User: A cysteine sits on a helix amid the site this antibody Fv faces. The target is a TetR C-terminal Proteobacteria type domain-containing protein from Hyphomicrobiales.

Target sequence: MLTRLGKAFVEFLCQPSGISPLRTVMSIAERMPEVGRSFYEAGPMCGITRLGAHLDAQVEARVLKIEDTEVAAAQALDSCQSTMFKPLLFNAGGAPTEERVAYVVGIAVRTFLAAYQRR

Starting Fv, numbered sequentially along each chain: VH: EVQLVESGGGLIQPGGSLRLSCSASEFPIFANLLTWVRQAPGKGLEWVSIINVYGSAEYADSVKGRFSISRDDSRNTLYLQMNSLRAEDTAVYYCARAQLRKRGRYLYLYLDIWGQGTMVTVSS VL: QSALTQPPSASGSPGQSVTISCTGTRSDIRRRNYVSWYQQHPGKAPKLIISEVSKRPSGVPARFSGSKSGNRASLTVSGLQTEDEADYYCSSGPTPDQWIVFGTGTKVTVL

This is the structural model for those sequences.
């Protein structure tokens, strides 16, 4: 479940329809803070909050042990995009291959479970 | 003024396809959640689809696999591609801007700007 | 789609108050979601009149108010005017199954 979610998230971010609006928002957010807030609420905040709710359910079911599910959710999503998102964001590299995405997301998921899986 | 305007409705036979458009004025669609809501004649409101700022889409079960939501940020326009249309898809289709807010750990959503709607009739 | 339950109709004379209930289920108003309310005149698009249970958008008259208790939300129209004759829908979400759930709708008649 987490692996599939992480792959989908990175794949959407790395498409032109995901990355181009993000570059635009970042370039104008200081002078147009209402656009920046709208984007953050509609994208990052939504994703973090929905994943956090799923993690709350896993903690309640005693599958995971997490002190702060909101922070854990945010960190999980951030770690899925490692080495791929920033190069694309700055036009310092191309879109990652599906194989590369699966590899990085796999590491992120294993790290997450090592920290939070109940023993 | 902040506005949404739908177009592309009409009469279509069952099994046909139709594409609806929704043009936005005075706000950028790329920074907003956008949704389609429909209302069959004499009936209540029904959520159809939503698209987020990353282009990720979700659909009501009644339309999943048949409808596709998309957006064109350069034209500031939202689309709904409707395929394999059925009589029960007959409705006024509204596009709307969704505001998403967080209170504690919960999200809530409301629709602050609505278009005037476009009528889709699916009939033999 | 799951629906929030509303009475099918309500009525009042000009100057009176009308209250519309919106009752949730398992995904309900009490535990998770804030309610919004929409007004729809015949042949027109819905218009947001209450968000976050009780907040009025700019331009909505103060005679519209909202509240919540338990799994019930309420919209009250005080000082009823003829232009308040419309259909009213509550809404909540997102839920696990749907982004938006609408109420069954209430037709308000001004006598």
């Amino acid at each position: 479940m987490l692996t599939r979610l992480g792959k989908a998230f990175v794949e959407f971010l790395c498409q032109p329809s995901g990355i181009s609006p993000l570059r635009t928002v970042m370039s104008i957010a200081e002078r147009m803070p209402e656009v920046g807030r709208s984007f953050y609420e509609a994208g990052p905040m939504c994703g973090i909050t929905r994943l956090g709710a799923h993690l709350d359910a896993q903690v309640e079911a005693r599958v995971l042990k997490i002190e702060d599910t909101e922070v854990a959710a945010a960190q999980a999503l951030d770690s899925c995009q490692s080495t791929m998102f920033k190069p694309l964001l700055f036009n310092a590299g191309g879109a990652p291959t599906e194989e590369r995405v699966a590899y990085v997301v796999g590491i992120a998921v294993r790290t997450f479970l090592a920290a939070y899986q109940r023993r | 003024e902040v506005q949404l305007v739908e177009s592309g409705g009409g009469l279509i036979q069952p099994g046909g396809s139709l594409r609806l458009s929704c043009s936005a004025s005075e706000f950028p669609i790329f920074a907003n959640l956008l949704t389609w809501v429909r209302q069959a004649p004499g009936k209540g409101l029904e959520w159809v689809s939503i698209i987020n700022v990353y282009g990720s889409a979700e659909y009501a079960d009644s339309v999943k696999g048949r409808f596709s939501i998309s957006r064109d940020d350069s034209r500031n326009t939202l689309y709904l591609q409707m395929n394999s249309l059925r009589a029960e898809d007959t409705a006024v289709y509204y596009c709307a801007r969704a505001q998403l807010r967080k209170r504690g750990r919960y999200l809530y959503l409301y629709l602050d700007i609505w278009g005037q709607g476009t009528m889709v009739t699916v009939s033999s | 789609q799951s629906a929030l339950t509303q009475p099918p109709s309500a009525s009042g004379s000009p100057g009176q108050s009308v209250t519309i209930s919106c009752t949730g289920t398992r995904s309900d108003i009490r535990r998770r979601n804030y309610v919004s309310w929409y007004q729809q005149h015949p042949g027109k698009a819905p218009k947001l009149i209450i968000s976050e249970v009780s907040k009025r958008p700019s331009g909505v008259p103060a005679r519209f108010s909202g509240s919540k208790s338990g799994n019930r939300a309420s919209l009250t129209v005080s000082g009823l005017q003829t232009e308040d004759e419309a259909d009213y829908y509550c809404s909540s979400g997102p839920t696990p199954d749907q982004w938006i759930v609408f109420g069954t709708g209430t037709k308000v008649t001004v006598l």

What surrounds that cysteine?

Reply: The target's Cys46 lies along a largely nonpolar stretch with Phe39, Ala42 and Met45, flanked by charged Glu41, Arg50, Asp56 and Glu70. Every structure and binding verdict here comes from modelling, not measurement. Each round edits the parent sequence, the best design so far.

User: Round one puts phenylalanine in place of heavy-chain Val53 and glutamate in place of Leu107. The valine touches the target's Phe39 and Ala42, the leucine its Cys46, Thr49 and Arg50. What happens?

Reply: Predicted affinity falls sharply, and no reliable complex emerges. The ring may crowd a close fit, or the acid may suit its neighbours poorly.

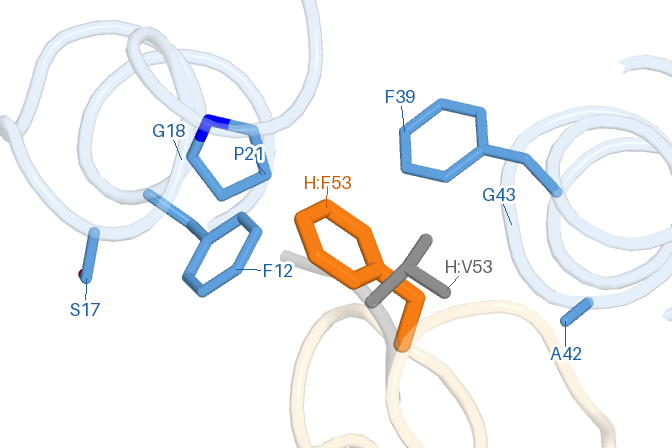
Phenylalanine in place of heavy-chain Val53 near target Phe39 and Ala42, with the old side chain gray, the new orange and target residues blue. The close-ups each come from a single predicted structure, whose polar contacts are dashed; the discussion ignores those that don't recur across predictions.

User: Next come tyrosine in place of heavy-chain Leu33, glutamate in place of Leu100 and phenylalanine in place of Arg101?

Reply: Leu33 rests on the target's Ala42, Leu100 covers its Met45 and Cys46, and Arg101 pairs with its Glu41. The variant comes out far behind in the prediction, without a dependable placement. Removing a positive charge and adding a negative one near that glutamate plausibly causes repulsion.

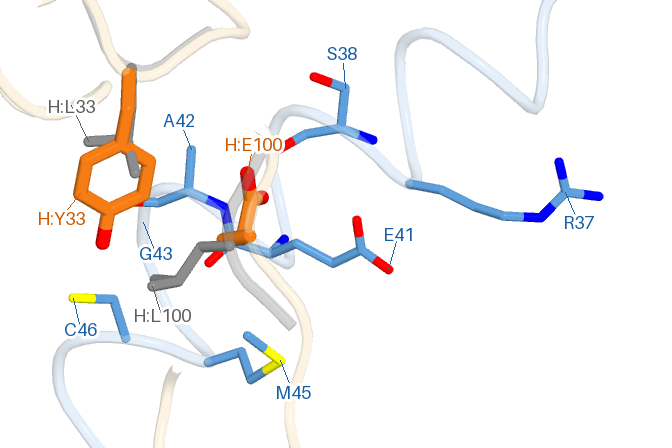
Glutamate in place of heavy-chain Leu100 and tyrosine in place of Leu33, overlaid on the earlier pose near target Glu41, Ala42 and Met45.

User: What about tyrosine in place of heavy-chain Leu33 with isoleucine in place of Arg105?

Reply: Besides the leucine's contact with target Ala42, this involves the arginine's salt bridge to target Asp56 and hydrogen bond to Thr69. It is computed to be very unfavorable, and the docking is uncertain. Isoleucine can make neither polar bond, though the tyrosine may also contribute.

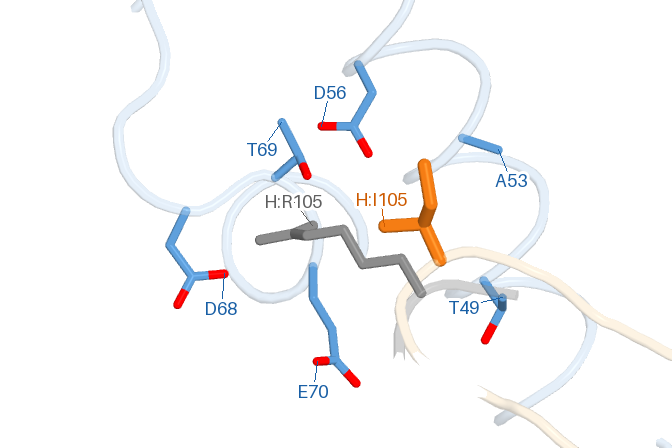
Isoleucine in place of heavy-chain Arg105 near target Asp56 and Thr69.

User: And phenylalanine in place of heavy-chain Asn52, leucine in place of Tyr54 and lysine in place of Leu100?

Reply: Asn52 grazes the target's Ala42, Tyr54 lies against its Leu13, Phe39 and Gly43, and Leu100 against its Met45 and Cys46. The set is predicted to be very harmful. No trustworthy pose remains, so lost nonpolar packing is only a guess.

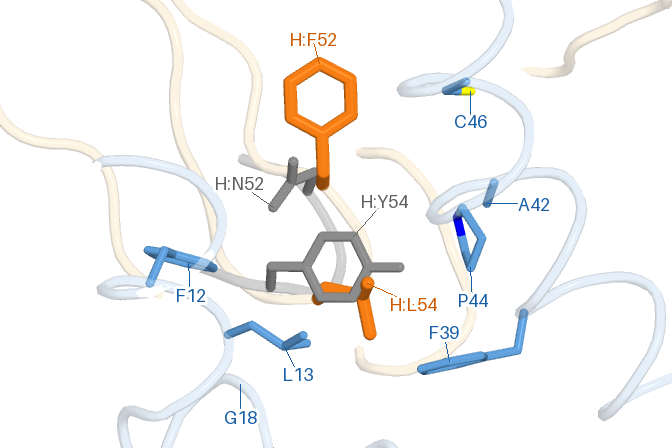
Leucine in place of heavy-chain Tyr54 and phenylalanine in place of Asn52 near target Leu13, Phe39 and Ala42.

User: How does histidine do in place of both heavy-chain Leu33 and Val53, which share the target's Ala42?

Reply: Predicted affinity falls steeply, with no settled binding mode. Two polar rings may fit badly where aliphatic side chains meet a methyl group.

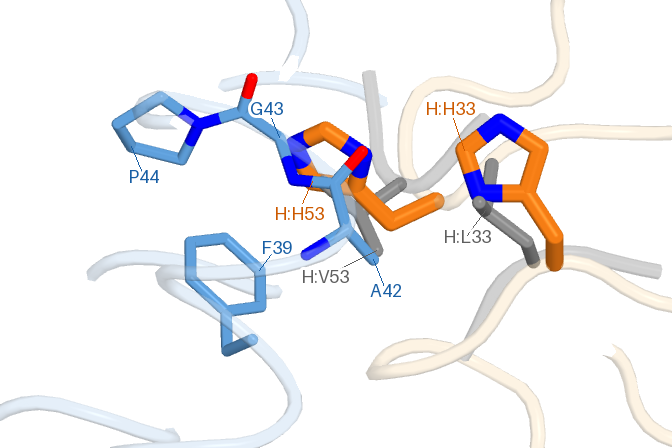
Histidines in place of heavy-chain Val53 and Leu33 near target Phe39 and Ala42.

User: Suppose we take leucine in place of heavy-chain Tyr54, arginine in place of Leu100 and aspartate in place of Arg105?

Reply: Those residues touch the target around Phe39, Met45 and Asp56, respectively. The combination is computed to be strongly unfavorable and cannot be placed with confidence. It probably sets acid against acid while putting charge on a nonpolar patch.

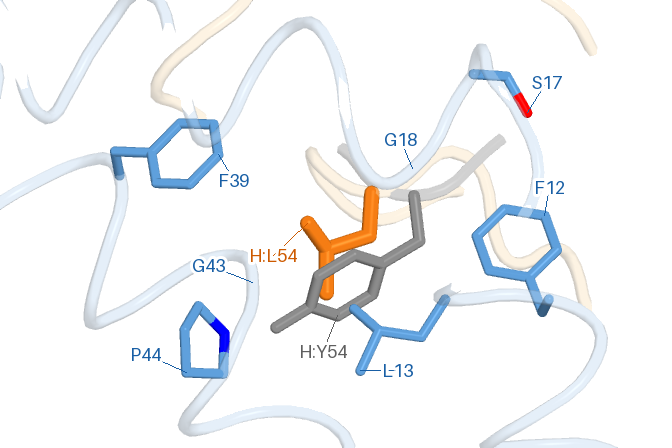
Leucine in place of heavy-chain Tyr54 near target Leu13, Phe39 and Gly43.

User: Round seven has isoleucine in place of heavy-chain Val53, leucine in place of Tyr54 and isoleucine in place of Leu107. The first two positions share the target's Phe39, and the third spans its Cys46, Thr49 and Arg50. The result?

Reply: It comes out behind in the prediction. Ile53 adds target Gly43 and a backbone hydrogen bond to Ala42, but Leu54 trades target Leu13 for Phe12, and Ile107 keeps only Thr49. The losses seem to outweigh the gains.

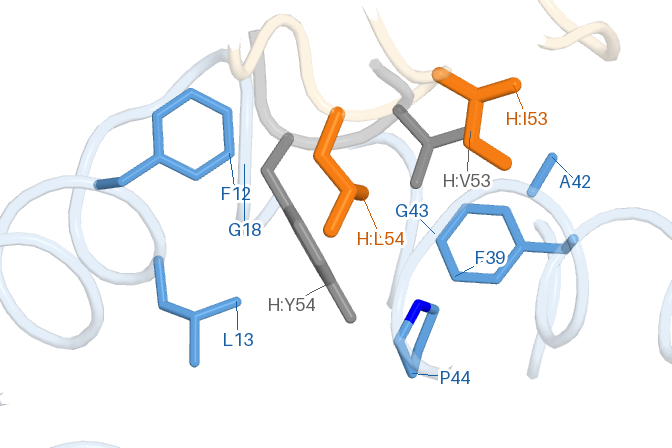
Leucine in place of heavy-chain Tyr54 and isoleucine in place of Val53 near target Phe12, Phe39 and Ala42.

User: What of valine in place of heavy-chain Tyr54 and tyrosine in place of Lys102?

Reply: Tyr54 spans the target's Leu13, Phe39 and Gly43, while Lys102 touches its Met45 and pairs with Glu70. Predicted affinity falls a long way. The pose shifts: Val54 reaches only target Phe12 and Gly18, Tyr102 keeps its neighbours without the salt bridge, and heavy-chain Phe30 leaves target Pro21, Thr24 and Val25. Valine may be too short to anchor this end.

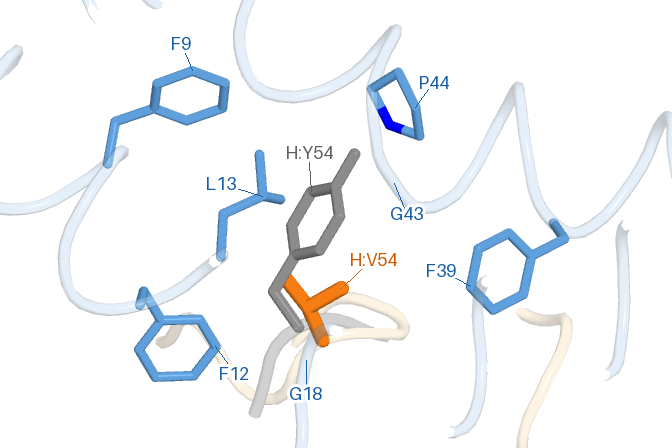
Valine in place of heavy-chain Tyr54 near target Phe12, Gly18 and Phe39.

User: Now tryptophan in place of heavy-chain Leu33, and phenylalanine in place of both Lys102 and Leu107?

Reply: The originals contact target Ala42, Met45 and Glu70, and Cys46, Thr49 and Arg50, respectively. These edits are predicted to be harmful. Trp33 keeps Ala42, Phe102 lies on target Glu41, Met45 and Cys46, and Phe107 loses Thr49. The Glu70 salt bridge goes, as does heavy-chain Arg101's bridge to Glu41, and extra packing apparently fails to compensate.

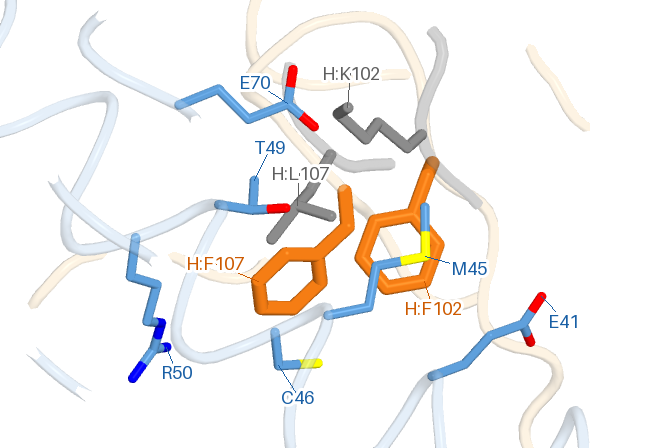
Phenylalanines in place of heavy-chain Lys102 and Leu107 near target Met45, Cys46 and Glu70.

User: How about glutamine in place of heavy-chain Tyr54 and tyrosine in place of light-chain Trp99?

Reply: The original rings cover the target's Leu13, Phe39 and Gly43, and its Cys46 and Arg50, respectively. The pair is computed to be unfavorable. Gln54 touches only target Phe12, and Tyr99 hardly reaches the tryptophan's partners, suggesting that both spots benefit from broad side chains.

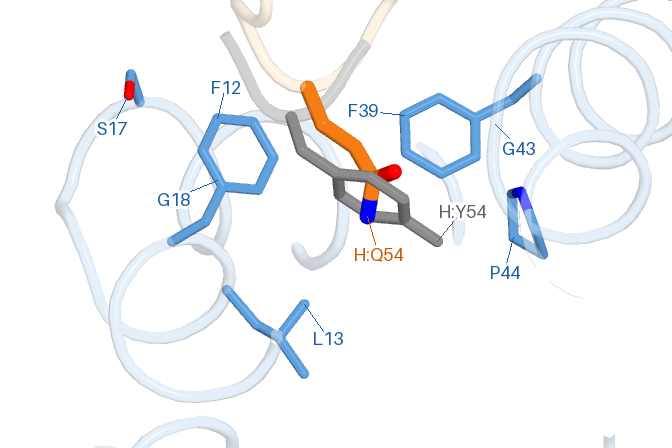
Glutamine in place of heavy-chain Tyr54 near target Phe12, Leu13 and Phe39.

User: Then valine in place of heavy-chain Leu33, glutamine in place of Val53 and glycine in place of Arg105?

Reply: The first two flank the target's Ala42, and the arginine bonds to its Asp56 and Thr69. This lands far behind in the prediction, with no credible pose. Weaker packing and lost polar bonds could both matter.

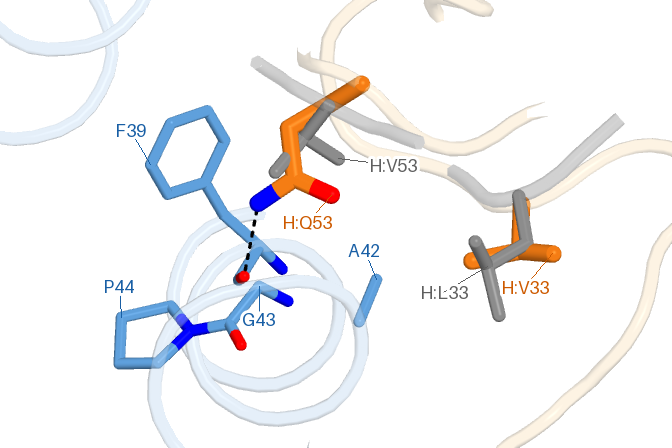
Glutamine in place of heavy-chain Val53 and valine in place of Leu33 near target Phe39 and Ala42.

User: What follows from serine in place of heavy-chain Asn32, lysine in place of Tyr54 and tyrosine in place of Leu100?

Reply: Asn32 hydrogen-bonds to the target's Ser38, while the others cover its Phe39 and Met45 patches. Predicted affinity falls heavily. Ser32 only brushes Ser38, Lys54 turns to target Cys14, and Tyr100 meets target Glu41, Ala42 and Cys46 but misses Met45. Leaving those two patches is the likely cost.

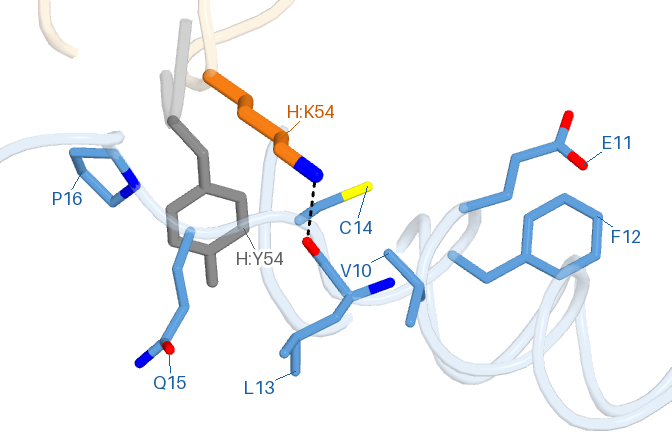
Lysine in place of heavy-chain Tyr54 near target Leu13 and Cys14.

User: And arginine in place of both heavy-chain Gln99 and Leu107?

Reply: Gln99 has no lasting target contact, and Leu107 lies on the target's Cys46, Thr49 and Arg50. Predicted affinity rises, and this becomes the parent sequence. Arg99 grazes target Ser38, and Arg107 packs against Thr49 and hydrogen-bonds to it. Heavy-chain Leu33 gains target Cys46 and Val53 a backbone bond to Ala42, although Arg105 loses its bridge to Asp56. Added positive charge may suit the nearby acids, but neither edit is tested alone.

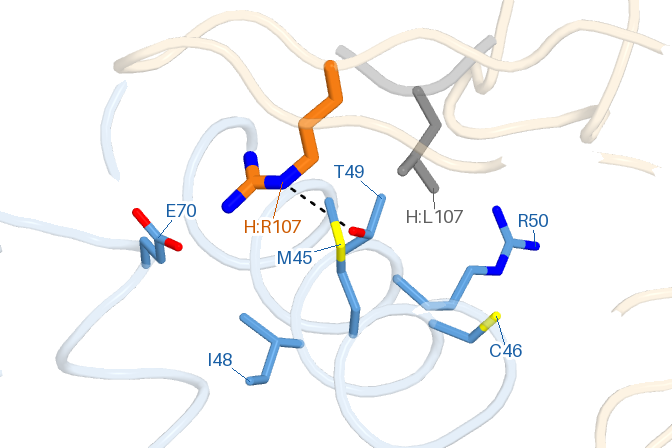
Arginine in place of heavy-chain Leu107 near target Cys46, Thr49 and Arg50.

User: What about tyrosine in place of heavy-chain Asn32 and threonine in place of Arg99?

Reply: The asparagine hydrogen-bonds to the target's Ser38, which the arginine skims. The change is predicted to be harmful. Tyr32 leans on Ser38 without that bond, and Thr99 makes no persistent contact. Losing the bond or the charge might explain it.

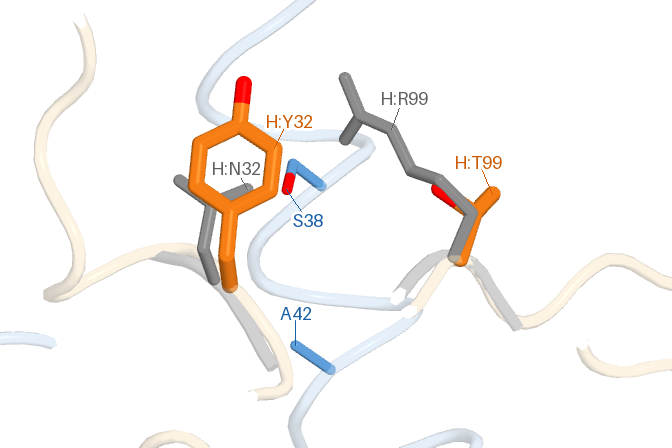
Tyrosine in place of heavy-chain Asn32 and threonine in place of Arg99 near target Ser38 and Ala42.

User: Next, aspartate in place of heavy-chain Glu58 and isoleucine in place of Leu100?

Reply: Glu58 packs and pairs with the target's Arg50, and Leu100 covers its Met45 and Cys46. The edits are predicted to be harmless, with no real gain, so the parent sequence stays. Asp58 keeps the salt bridge and Ile100 both contacts, presumably because the chemistry is conserved.

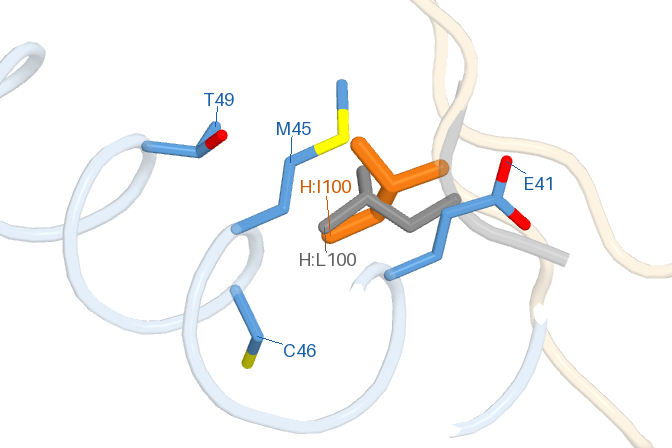
Isoleucine in place of heavy-chain Leu100 near target Met45 and Cys46.

User: How do serine in place of heavy-chain Asn32, isoleucine in place of heavy-chain Ala98 and lysine in place of light-chain Arg31 fare?

Reply: Only Asn32 has a steady contact, its hydrogen bond to target Ser38. The variant comes out ahead in the prediction and is carried forward. Ser32 brushes target Ser38 and Ala42, Ile98 grazes Glu41, and Lys31 holds no contact, which explains little. The loops may settle differently: heavy-chain Leu100 gains a backbone bond to target Glu41 and Phe30 gains Val35, while Ala31 and Arg107 each lose a hydrogen bond.

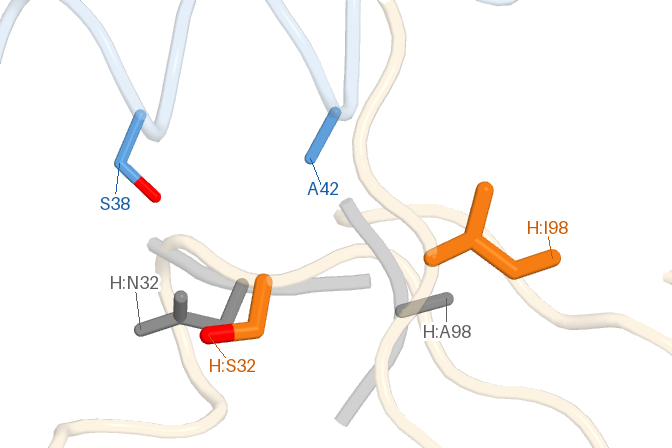
Serine in place of heavy-chain Asn32 and isoleucine in place of Ala98 near target Ser38 and Ala42.

User: Which design is best overall?

Reply: That one, far ahead of the start in the prediction and with a confidently modelled interface. It carries heavy-chain Ser32, Ile98, Arg99 and Arg107, plus light-chain Lys31.

Final sequence: VH: EVQLVESGGGLIQPGGSLRLSCSASEFPIFASLLTWVRQAPGKGLEWVSIINVYGSAEYADSVKGRFSISRDDSRNTLYLQMNSLRAEDTAVYYCARIRLRKRGRYRYLYLDIWGQGTMVTVSS VL: QSALTQPPSASGSPGQSVTISCTGTRSDIRKRNYVSWYQQHPGKAPKLIISEVSKRPSGVPARFSGSKSGNRASLTVSGLQTEDEADYYCSSGPTPDQWIVFGTGTKVTVL

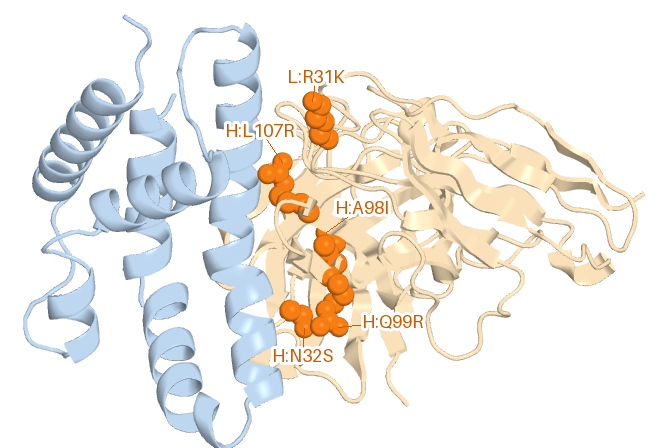
The final complex, target pale blue and binder pale orange, with side chains that differ from the start as orange spheres.

User: What does this target want from a binder?

Reply: The predictions favor a nonpolar core bordered by matched charges, though edits always come in groups, so individual preferences are inferred. In the heavy chain, Phe30 covers target Val25 and Val35, and Tyr54's broad ring spans target Phe12, Leu13, Phe39 and Gly43. Aliphatic Leu33 and Val53 flank target Ala42, and leucine or isoleucine at 100 covers target Met45 and Cys46. Light-chain Trp99 lies over target Cys46 and Arg50, with the backbone of light-chain Thr95 and Pro96 bonding to that arginine.

Around this core, the final model pairs heavy-chain Arg99 and Arg101 with target Glu41, heavy-chain Lys102 with target Glu70, and heavy-chain Arg107 and light-chain Arg32 with target Asp56. An acid at heavy-chain 58 answers target Arg50.

The predictions argue against replacing heavy-chain Tyr54 with smaller or polar residues, putting rings at 33 or 53, charging position 100, or stripping positive charge from the third heavy-chain loop.